Target: acyl-CoA thioesterase from a member of the PVC group (possibly one domain of it): MRVPDEVIDENGHVNNVAYVQWMQDVAIRHFRALGGEEALGESGATWVARAHRIEYLRPAFAGDALEIATWIADVGRVSSKRCYEFFRAGEEKPLARGETDWVLVDIASGRPKRIPENLHALFKRG
Starting nanobody, the first incumbent: QVQLVESGGGLVQAGGSLRLSCTASGRTFFIRIMAWFRQAPGKERDRVSAISVLFGKTWYHDSVKGRFTISRDNAKNTVYLQMNSLKPEDTAVYYCAAIVFDIGSGDGFEFYWGQGTQVTVSS

A model of the two together, with the target as the first chain:
């Protein structure tokens, strides 16, 4: 992806908050690409982000081409830990690292819901 | 800490349509699910529909499936309920709700409610 001007702060760097949006965006895309929405089906369940943790290692600038690696590091009873690494294209060292605790909830009640076994299997294939 | 303002209620003939909207303000960053409830006279408040903020996943009570559509505009923190093919039994006060993840509140989730908007469907 390319860094848009809208996320550049007054110091000329990518705004730290922009990384949170990108983590969420890529998590949603990856989950859908794995077939996760089909696996949840009509269960009435959805994911919510409980916590984000971000390490900012080097700055990014307007016009940079970024590559985002994401993977599911752990799957618990009601939660899943997702990790992210951000790279400037062509560079080996990350610009930032992130983690998100995702909780499966029943959409009608908002209460945590057990992650079904078919999602455990799906996450293992990645 | 979250304020919800509903609009779009009113009187409509059976078979007609209304569109409700609800705009959230305040600490909206923590909102995870937005929902519509309704309460008919003498009845308990009942769930109508819900939408997740991040995934856009929707849920509908069986009594409204195929007639009502929930949607949201993330940029405006606004959720809509398009109500088509309205029936007299849809008459109720409709409430917007936000489900907020707050680690300091018991199981981590709290509900915030709007003031309600009256929908009346005449035969």
């Amino acid at each position: 992806m390319r860094v848009p001007d809208e996320v550049i702060d007054e110091n000329g760097h990518v705004n730290n908050v922009a990384y949170v949006q990108w983590m969420q965006d890529v998590a949603i895309r990856h989950f859908r690409a794995l077939g996760g929405e089909e696996a949840l089906g009509e269960s009435g369940a959805t994911w919510v982000a409980r916590a984000h943790r971000i390490e900012y290692l080097r700055p990014a600038f307007a016009g940079d081409a970024l590559e985002i690696a994401t993977w599911i590091a752990d799957v618990g009873r009601v939660s899943s830990k997702r990790c992210y690494e951000f790279f400037r294209a062509g560079e080996e060292k990350p610009l930032a690292r992130g983690e998100t605790d995702w909780v499966l909830v029943d959409i009608a009640s908002g209460r945590p819901k057990r992650i079904p076994e078919n999602l455990h299997a799906l996450f293992k294939r990645g | 800490q979250v304020q919800l303002v509903e609009s779009g209620g009113g009187l409509v003939q059976a078979g007609g349509s209304l569109r409700l909207s609800c705009t959230a303000s305040g600490r909206t960053f923590f909102i995870r699910i937005m929902a519509w409830f309704r309460q008919a006279p003498g009845k308990e408040r009942d769930r109508v529909s819900a939408i997740s903020v991040l995934f856009g996943k929707t849920w509908y009570h069986d009594s409204v499936k195929g007639r009502f559509t929930i949607s949201r505009d993330n940029a405006k923190n606004t959720v809509y309920l398009q109500m088509n093919s309205l029936k007299p039994e849809d008459t109720a006060v409709y409430y917007c709700a936000a489900i907020v993840f707050d680690i300091g509140s018991g199981d981590g989730f709290e509900f915030y409610w709007g003031q309600g908007t009256q929908v009346t469907v005449s035969s």

All the structures and contacts described here, and every gain, loss or lack of change in binding, are computational estimates, not measurements. Residues were numbered sequentially along each chain as shown.

The first candidate carried two mutations, K57S in CDR2 and F101G in CDR3. Its predicted affinity was about level with the incumbent's, so neither mutation was kept. Lys57 had formed a salt bridge with the target's Glu37, reached the backbone of the target's Gly41 and Ala45, and rested on its Thr46; Ser57 only grazed Ala45, Thr46 and Ile107. Phe101 had lain against the target's Arg50, and Gly101 held nothing. The binder's Asp107 also lost its salt bridge with the target's Arg111. Serine is short and uncharged, so losing the Glu37 pairing was unsurprising, but the contacts did not explain why the score held.

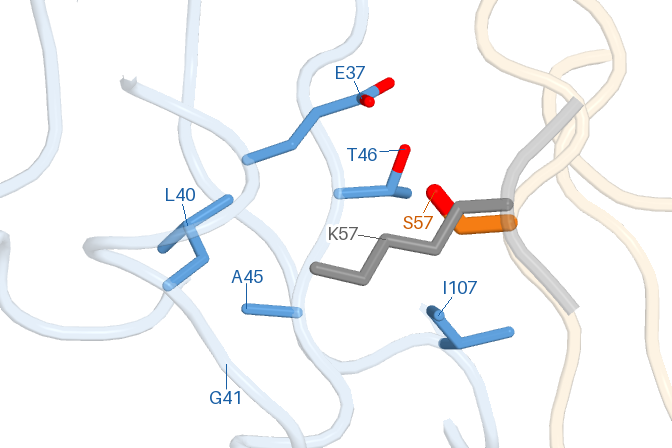
Close-up of K57S, with the old side chain in gray, the new one in orange, and target residues including Glu37, Ala45, Thr46 and Ile107 in blue. Only one of the repeated predictions is pictured each time, with dashes for its possible hydrogen bonds; the discussion ignores those that don't recur across predictions.

The next candidate, built on the unchanged incumbent, combined K57D in CDR2 with F111L in CDR3. Again the predicted effect was neutral, and the incumbent stayed. Asp57 hydrogen-bonded to the target's Thr46 and touched Ile107, but gave up the salt bridge with Glu37, as expected when one acidic side chain faces another. Phe111 had only brushed the target's Ser109, and Leu111 lost even that. The binder's Phe109 also let go of the target's Val105 and Pro112. Why these losses cost nothing overall was not evident from the contacts.

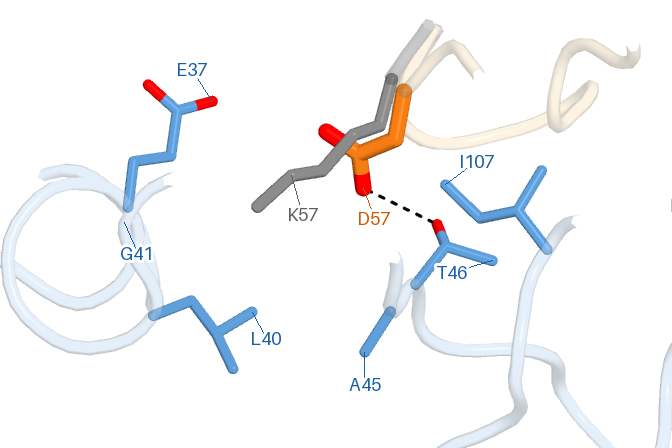
Close-up of K57D, with the target's Glu37, Gly41, Thr46 and Ile107 among the residues drawn.

Two CDR2 mutations, S52A and L54E, made up the third candidate. It was predicted to bind about as well as the incumbent, which was retained. Ser52 had hydrogen-bonded to the target's Thr46; Ala52 kept the contact but, lacking a hydroxyl, not the bond. Leu54 had rested on the target's Gln24 and Trp102. Glu54 stayed against Trp102, left Gln24, and hydrogen-bonded to the backbone of Ala49. That new polar contact may have offset what was lost, including a bond from the binder's Lys57 to the backbone of Gly41.

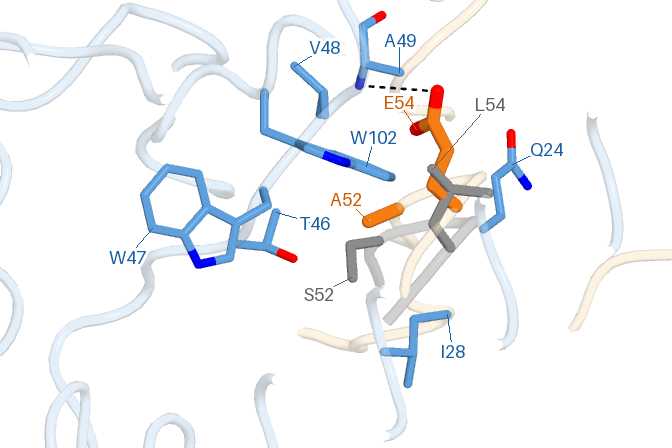
Close-up of S52A and L54E, with the target's Gln24, Thr46, Ala49 and Trp102 among the residues drawn.

F55R and T58I, both in CDR2, were then tried together. Predicted affinity fell far below the incumbent's, and both mutations were dropped. Phe55 had been seated among the target's Ile28, Phe31 and Trp47, while its backbone hydrogen-bonded to the target's Arg32. Thr58 had made only slight contact with Ile107. The model could not place either new side chain reliably, so no replacement contacts could be read. A plausible reason was that a charged arginine suited this greasy, aromatic patch poorly, especially beside the target's own Arg32, though the share owed to T58I remained unknown.

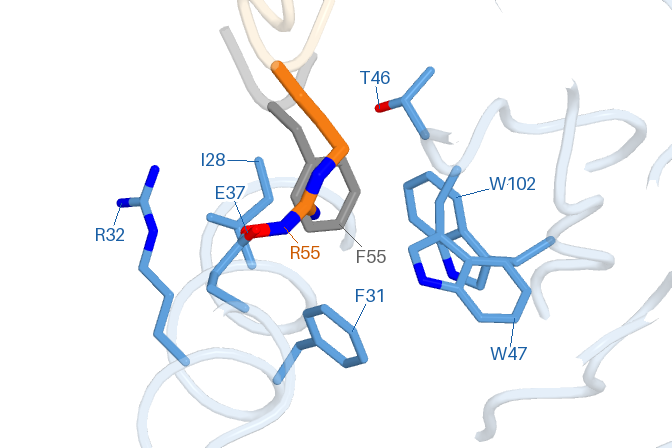
Close-up of F55R, with the target's Ile28, Phe31, Arg32 and Trp47 among the residues drawn.

The following candidate paired I33L in CDR1 with F101M in CDR3. Its score was predicted to match the incumbent's, and nothing was carried forward. Leu33 stayed on the target's Ile107, just as Ile33 had. Met101 kept the contact with the target's Arg50 and added Ala49. Elsewhere, the binder's Lys57 lost its bond to the Gly41 backbone and Asp107 its salt bridge with Arg111. Both swaps exchanged one nonpolar side chain for another, which probably accounted for the small net effect.

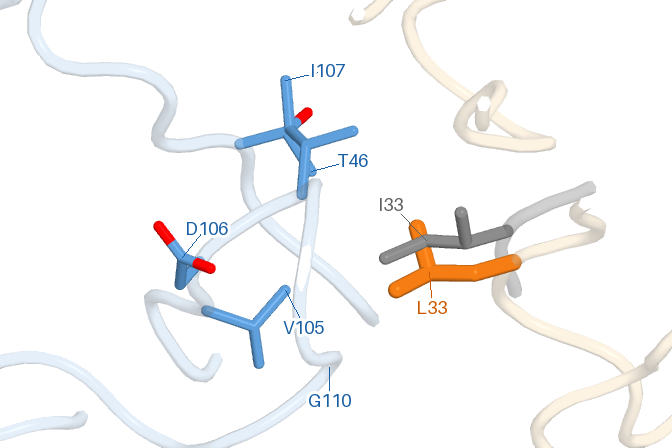
Close-up of I33L, with the target's Thr46, Val105, Asp106, Ile107 and Gly110 drawn.

R32K in CDR1 and F109M in CDR3 came next. This pair was predicted to improve binding, and the candidate became the new incumbent, carrying both mutations forward. Lys32 reproduced what the binder's Arg32 had done, lying on the target's Val48 and hydrogen-bonding to the backbone of Ala49; the positive charge was conserved too. Phe109 had touched the target's Val48, Val105 and Pro112, whereas Met109 settled on Gly110. The bond from Lys57 to the Gly41 backbone was also lost. With fewer contacts than before, the gain was not explained by them, nor could it be assigned to either mutation.

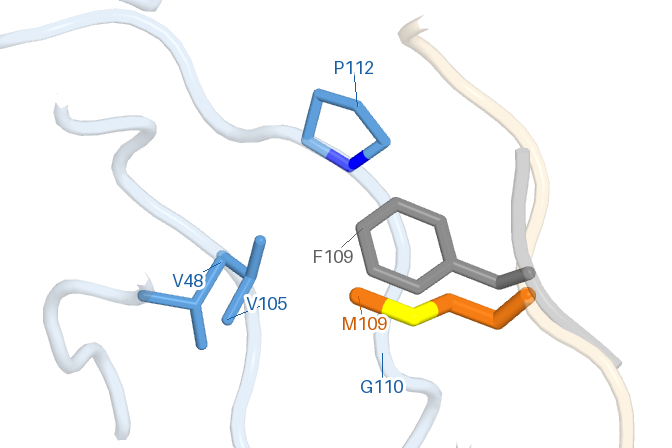
Close-up of F109M, with the target's Val48, Val105, Gly110 and Pro112 drawn.

On this new background, F55I in CDR2 was combined with F101N in CDR3. The candidate scored below the incumbent in prediction and was set aside. Ile55 kept the target's Ile28 and Trp47 but lost Phe31, along with the backbone hydrogen bond to the target's Arg32. Phe101, which had rested on Val48 and Arg50, gave way to an asparagine that only skimmed Ala49 and Arg50. The binder's Leu54 picked up Ile28. The likely weakness at position 55 was the missing aromatic ring, although the loss at 101 may have contributed.

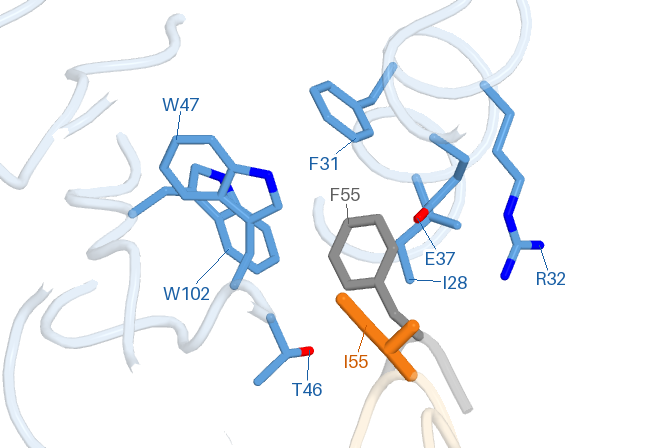
Close-up of F55I, tried with F101N, with the target's Ile28, Phe31, Arg32 and Trp47 among the residues drawn.

F30D in CDR1 and F111W in CDR3 formed the next candidate. Predicted affinity increased, and both mutations entered the incumbent. Position 30 had no lasting contact with the target before or after the change. Trp111 rested firmly on the target's Ser109, where Phe111 had only brushed it, and the binder's Met109 gained contact with Arg111. The larger surface of tryptophan may have helped, but F30D could not be ruled out as a contributor.

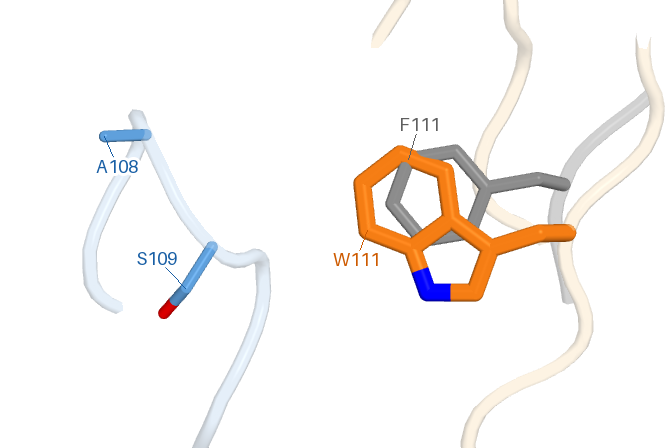
Close-up of F111W, with the target's Ala108 and Ser109 drawn.

F55I returned, this time alongside W59F, also in CDR2. The predicted effect was negative, and the incumbent was left as it was. Ile55 held only the target's Ile28, losing Phe31, Trp47 and the backbone bond to Arg32. Phe59 retained both of Trp59's contacts, Ile107 and Ala108, while Leu54 gained Ile28. The contact losses centered on position 55, which again suggested that a non-aromatic side chain filled this site poorly; still, a cost from W59F was not excluded.

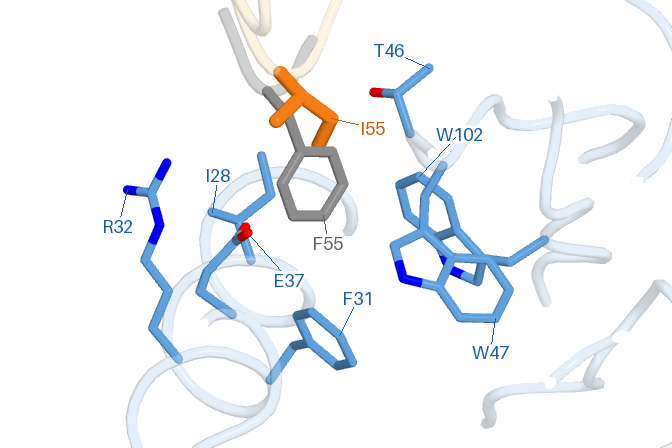
Close-up of F55I, tried with W59F, with the target's Ile28, Phe31, Arg32 and Trp47 among the residues drawn.

Two CDR3 mutations, I99A and G106P, were tested next. The candidate scored above the incumbent in prediction and replaced it, so both were kept. Ile99 had made only light contact with the target's Ser109 and Gly110, and the smaller Ala99 made none. Position 106 touched nothing in either version. Around them, the binder's Arg47 gained Ser109 and Asp107 gained contact with Arg111, while Met109 lost Arg111. These shifts were modest, and the contacts did not show which mutation mattered.

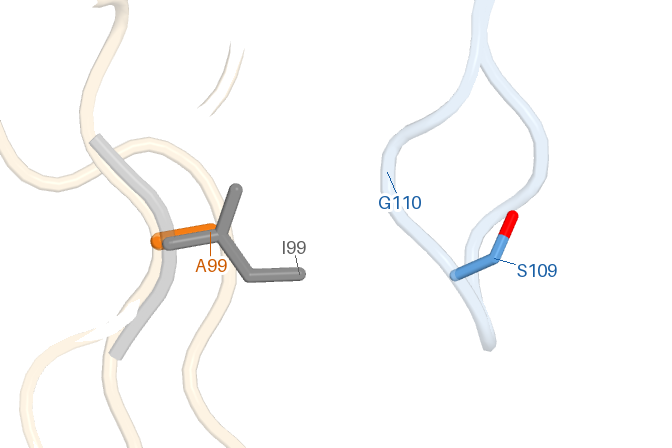
Close-up of I99A, with the target's Ser109 and Gly110 drawn.

K57N in CDR2 was then joined with M109Y in CDR3. Predicted affinity decreased sharply, and neither mutation was adopted. Asn57 still touched the target's Thr46 and hydrogen-bonded to the backbone of Ala45, but, being uncharged, it could not keep the salt bridge with Glu37. Tyr109 stayed on Gly110 and added packing and a hydrogen bond to Arg111. Phe101 lost Val103, and Asp107 lost its packing on Arg111. Since K57S and K57D had earlier been neutral without that salt bridge, its loss alone was not a sufficient explanation.

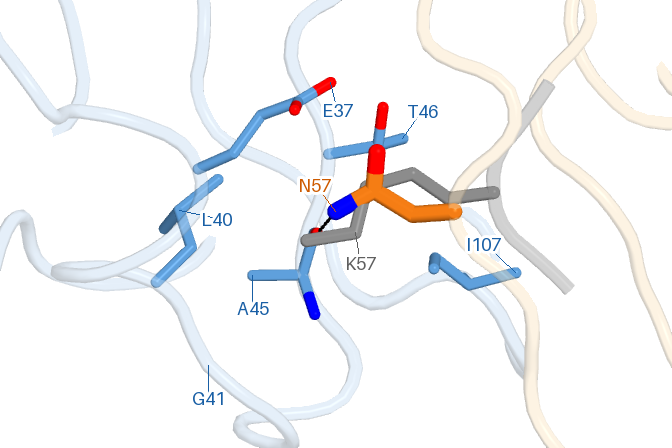
Close-up of K57N, with the target's Glu37, Gly41, Ala45 and Thr46 among the residues drawn.

The next candidate brought I33L in CDR1 together with F55W in CDR2. It was predicted to be on a par with the incumbent, which remained in place. Leu33 traded Ile33's contact with the target's Ile107 for faint touches on Thr46, Asp106, Ile107 and Gly110. Trp55 kept every contact of Phe55, including the backbone bond to Arg32, and added Trp102 and a hydrogen bond to the backbone of Trp47. An aromatic ring at 55 seemed to preserve the fit, but the extra contacts brought no predicted gain.

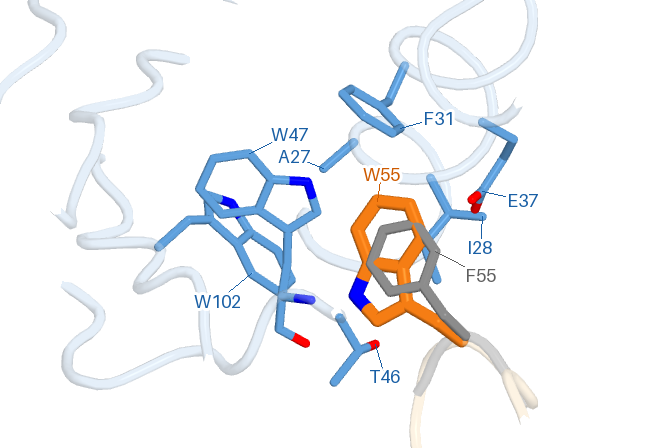
Close-up of F55W, with the target's Ile28, Phe31, Trp47 and Trp102 among the residues drawn.

L54Q and K57T, both in CDR2, followed. Together they were predicted to impair binding severely, and the incumbent was unchanged. Gln54 hydrogen-bonded to the target's Gln24 and to the backbone of Ala49 while staying on Trp102. Thr57 bonded to Thr46 and touched Ile107, but the salt bridge with Glu37 was gone. Losses spread further: Arg47 left Ser109, the backbone of Phe55 released Arg32, and Phe101 left Val103. Polar glutamine may have suited the side of Trp102 less well than leucine, yet the two mutations could not be separated.

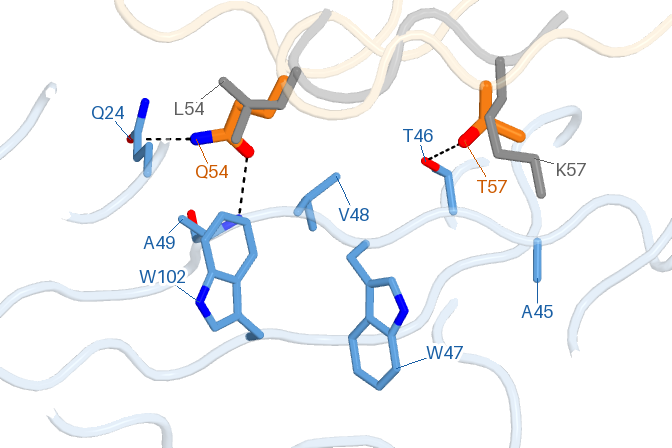
Close-up of L54Q and K57T, with the target's Gln24, Thr46, Ala49 and Trp102 among the residues drawn.

Another CDR2 pair, F55Y and K57R, was tried on the same incumbent. The predicted effect was negligible, so the incumbent stood. Tyr55 retained the target's Ile28, Phe31 and Trp47 and the backbone bond to Arg32, and added Trp102. Arg57 preserved the salt bridge with Glu37 and the bond to the Ala45 backbone, while gaining Leu40 and the Gly41 backbone. Both swaps conserved the key character, aromatic at 55 and positive at 57, which probably explained the steady score.

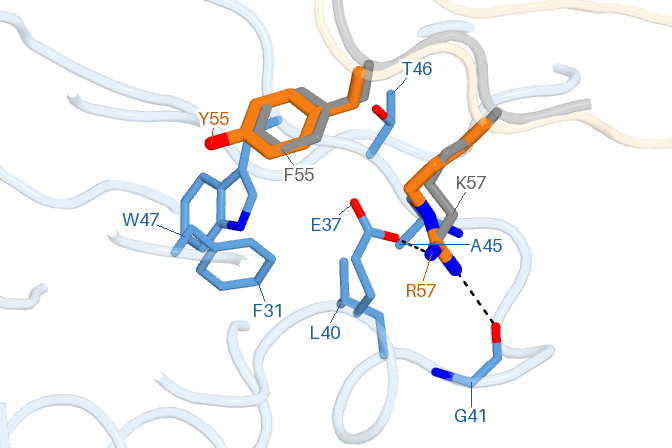
Close-up of F55Y and K57R, with the target's Phe31, Glu37, Leu40 and Trp47 among the residues drawn.

F55L in CDR2 was next paired with F101Y in CDR3. This candidate's predicted affinity fell, and both mutations were discarded. Leu55 kept the target's Ile28 and Trp47 but lost Phe31 and the backbone bond to Arg32, the same losses seen when F55I accompanied F101N. Tyr101 held only Arg50, where Phe101 had also covered Val48, Ala49 and Val103. Lys57 lost its salt bridge with Glu37, and Trp111 left Ser109. Leucine's lack of an aromatic ring was a likely factor, though not the only possible one.

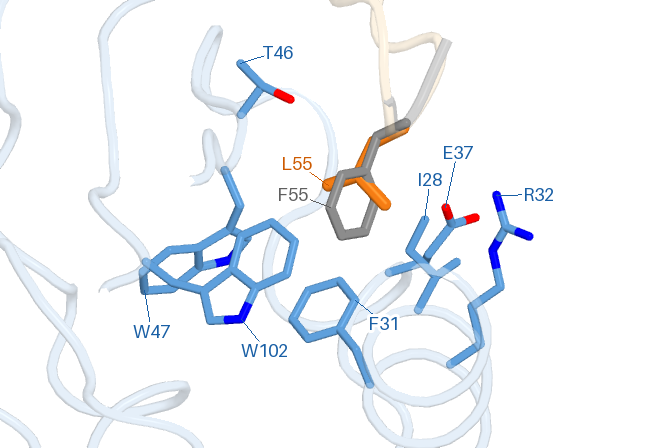
Close-up of F55L, with the target's Ile28, Phe31, Arg32 and Trp47 among the residues drawn.

L54M and T58S, again in CDR2, made up the next candidate. It scored below the incumbent in prediction and was not kept. Met54 held the target's Gln24 and Trp102 and even added Ile28. Ser58 made the same slight contact with Ile107 as Thr58 had. Nearby, Lys57 exchanged its contact with Thr46 for one with Ile107. Nothing in these contacts clearly accounted for the drop.

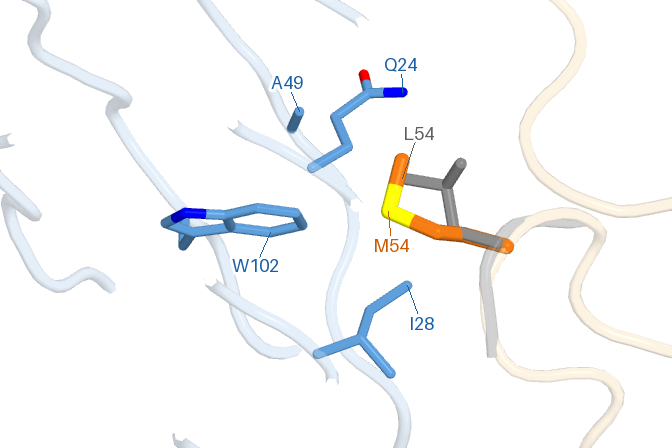
Close-up of L54M, with the target's Gln24, Ile28, Ala49 and Trp102 drawn.

With all the candidates compared, the overall best was the one that introduced I99A and G106P, on top of R32K, F109M, F30D and F111W. Its predicted affinity was far above that of the starting nanobody.

Best design: QVQLVESGGGLVQAGGSLRLSCTASGRTFDIKIMAWFRQAPGKERDRVSAISVLFGKTWYHDSVKGRFTISRDNAKNTVYLQMNSLKPEDTAVYYCAAAVFDIGSPDGMEWYWGQGTQVTVSS

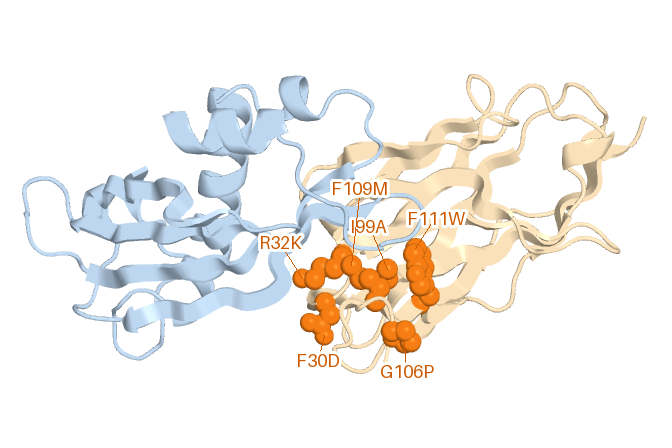
The whole final complex, with the target in pale blue, the binder in pale orange, and the side chains that differ from the start shown as orange spheres.

What the predictions favored in a binder for this target began with an aromatic side chain at position 55, facing the target's Ile28, Phe31 and Trp47. Phenylalanine, tyrosine and tryptophan all held the score, isoleucine and leucine came with losses, and arginine came with a severe one. Each was tested with a partner, but the pattern was consistent.

At position 57, lysine or arginine was the safest choice, since either could pair with the target's Glu37. The evidence was mixed: serine and aspartate were neutral in the starting background, while asparagine and threonine appeared in sharply weaker candidates alongside other mutations. At 54, leucine against Gln24 and Trp102 was the sound default; glutamate was tolerated early on, but candidates with methionine or glutamine fell.

In CDR3, the predictions favored a broad nonpolar residue at 101, near Val48 and Arg50. Methionine was neutral there, as was glycine in the starting background, so the demand was not strict. Methionine at 109 and tryptophan at 111, near Gly110 and Ser109, belonged to improved candidates, as did lysine at 32, whose contacts matched those of arginine. Position 33 accepted isoleucine or leucine against Ile107. The gains that came with F30D, I99A and G106P were not explained by direct contact.

The clearest things to avoid were a charged or non-aromatic side chain at 55, and giving up the positive charge at 57 while also changing 54 or 109. Because mutations always came in pairs, every lesson about a single position remained an inference, and extra contacts alone did not guarantee a better prediction.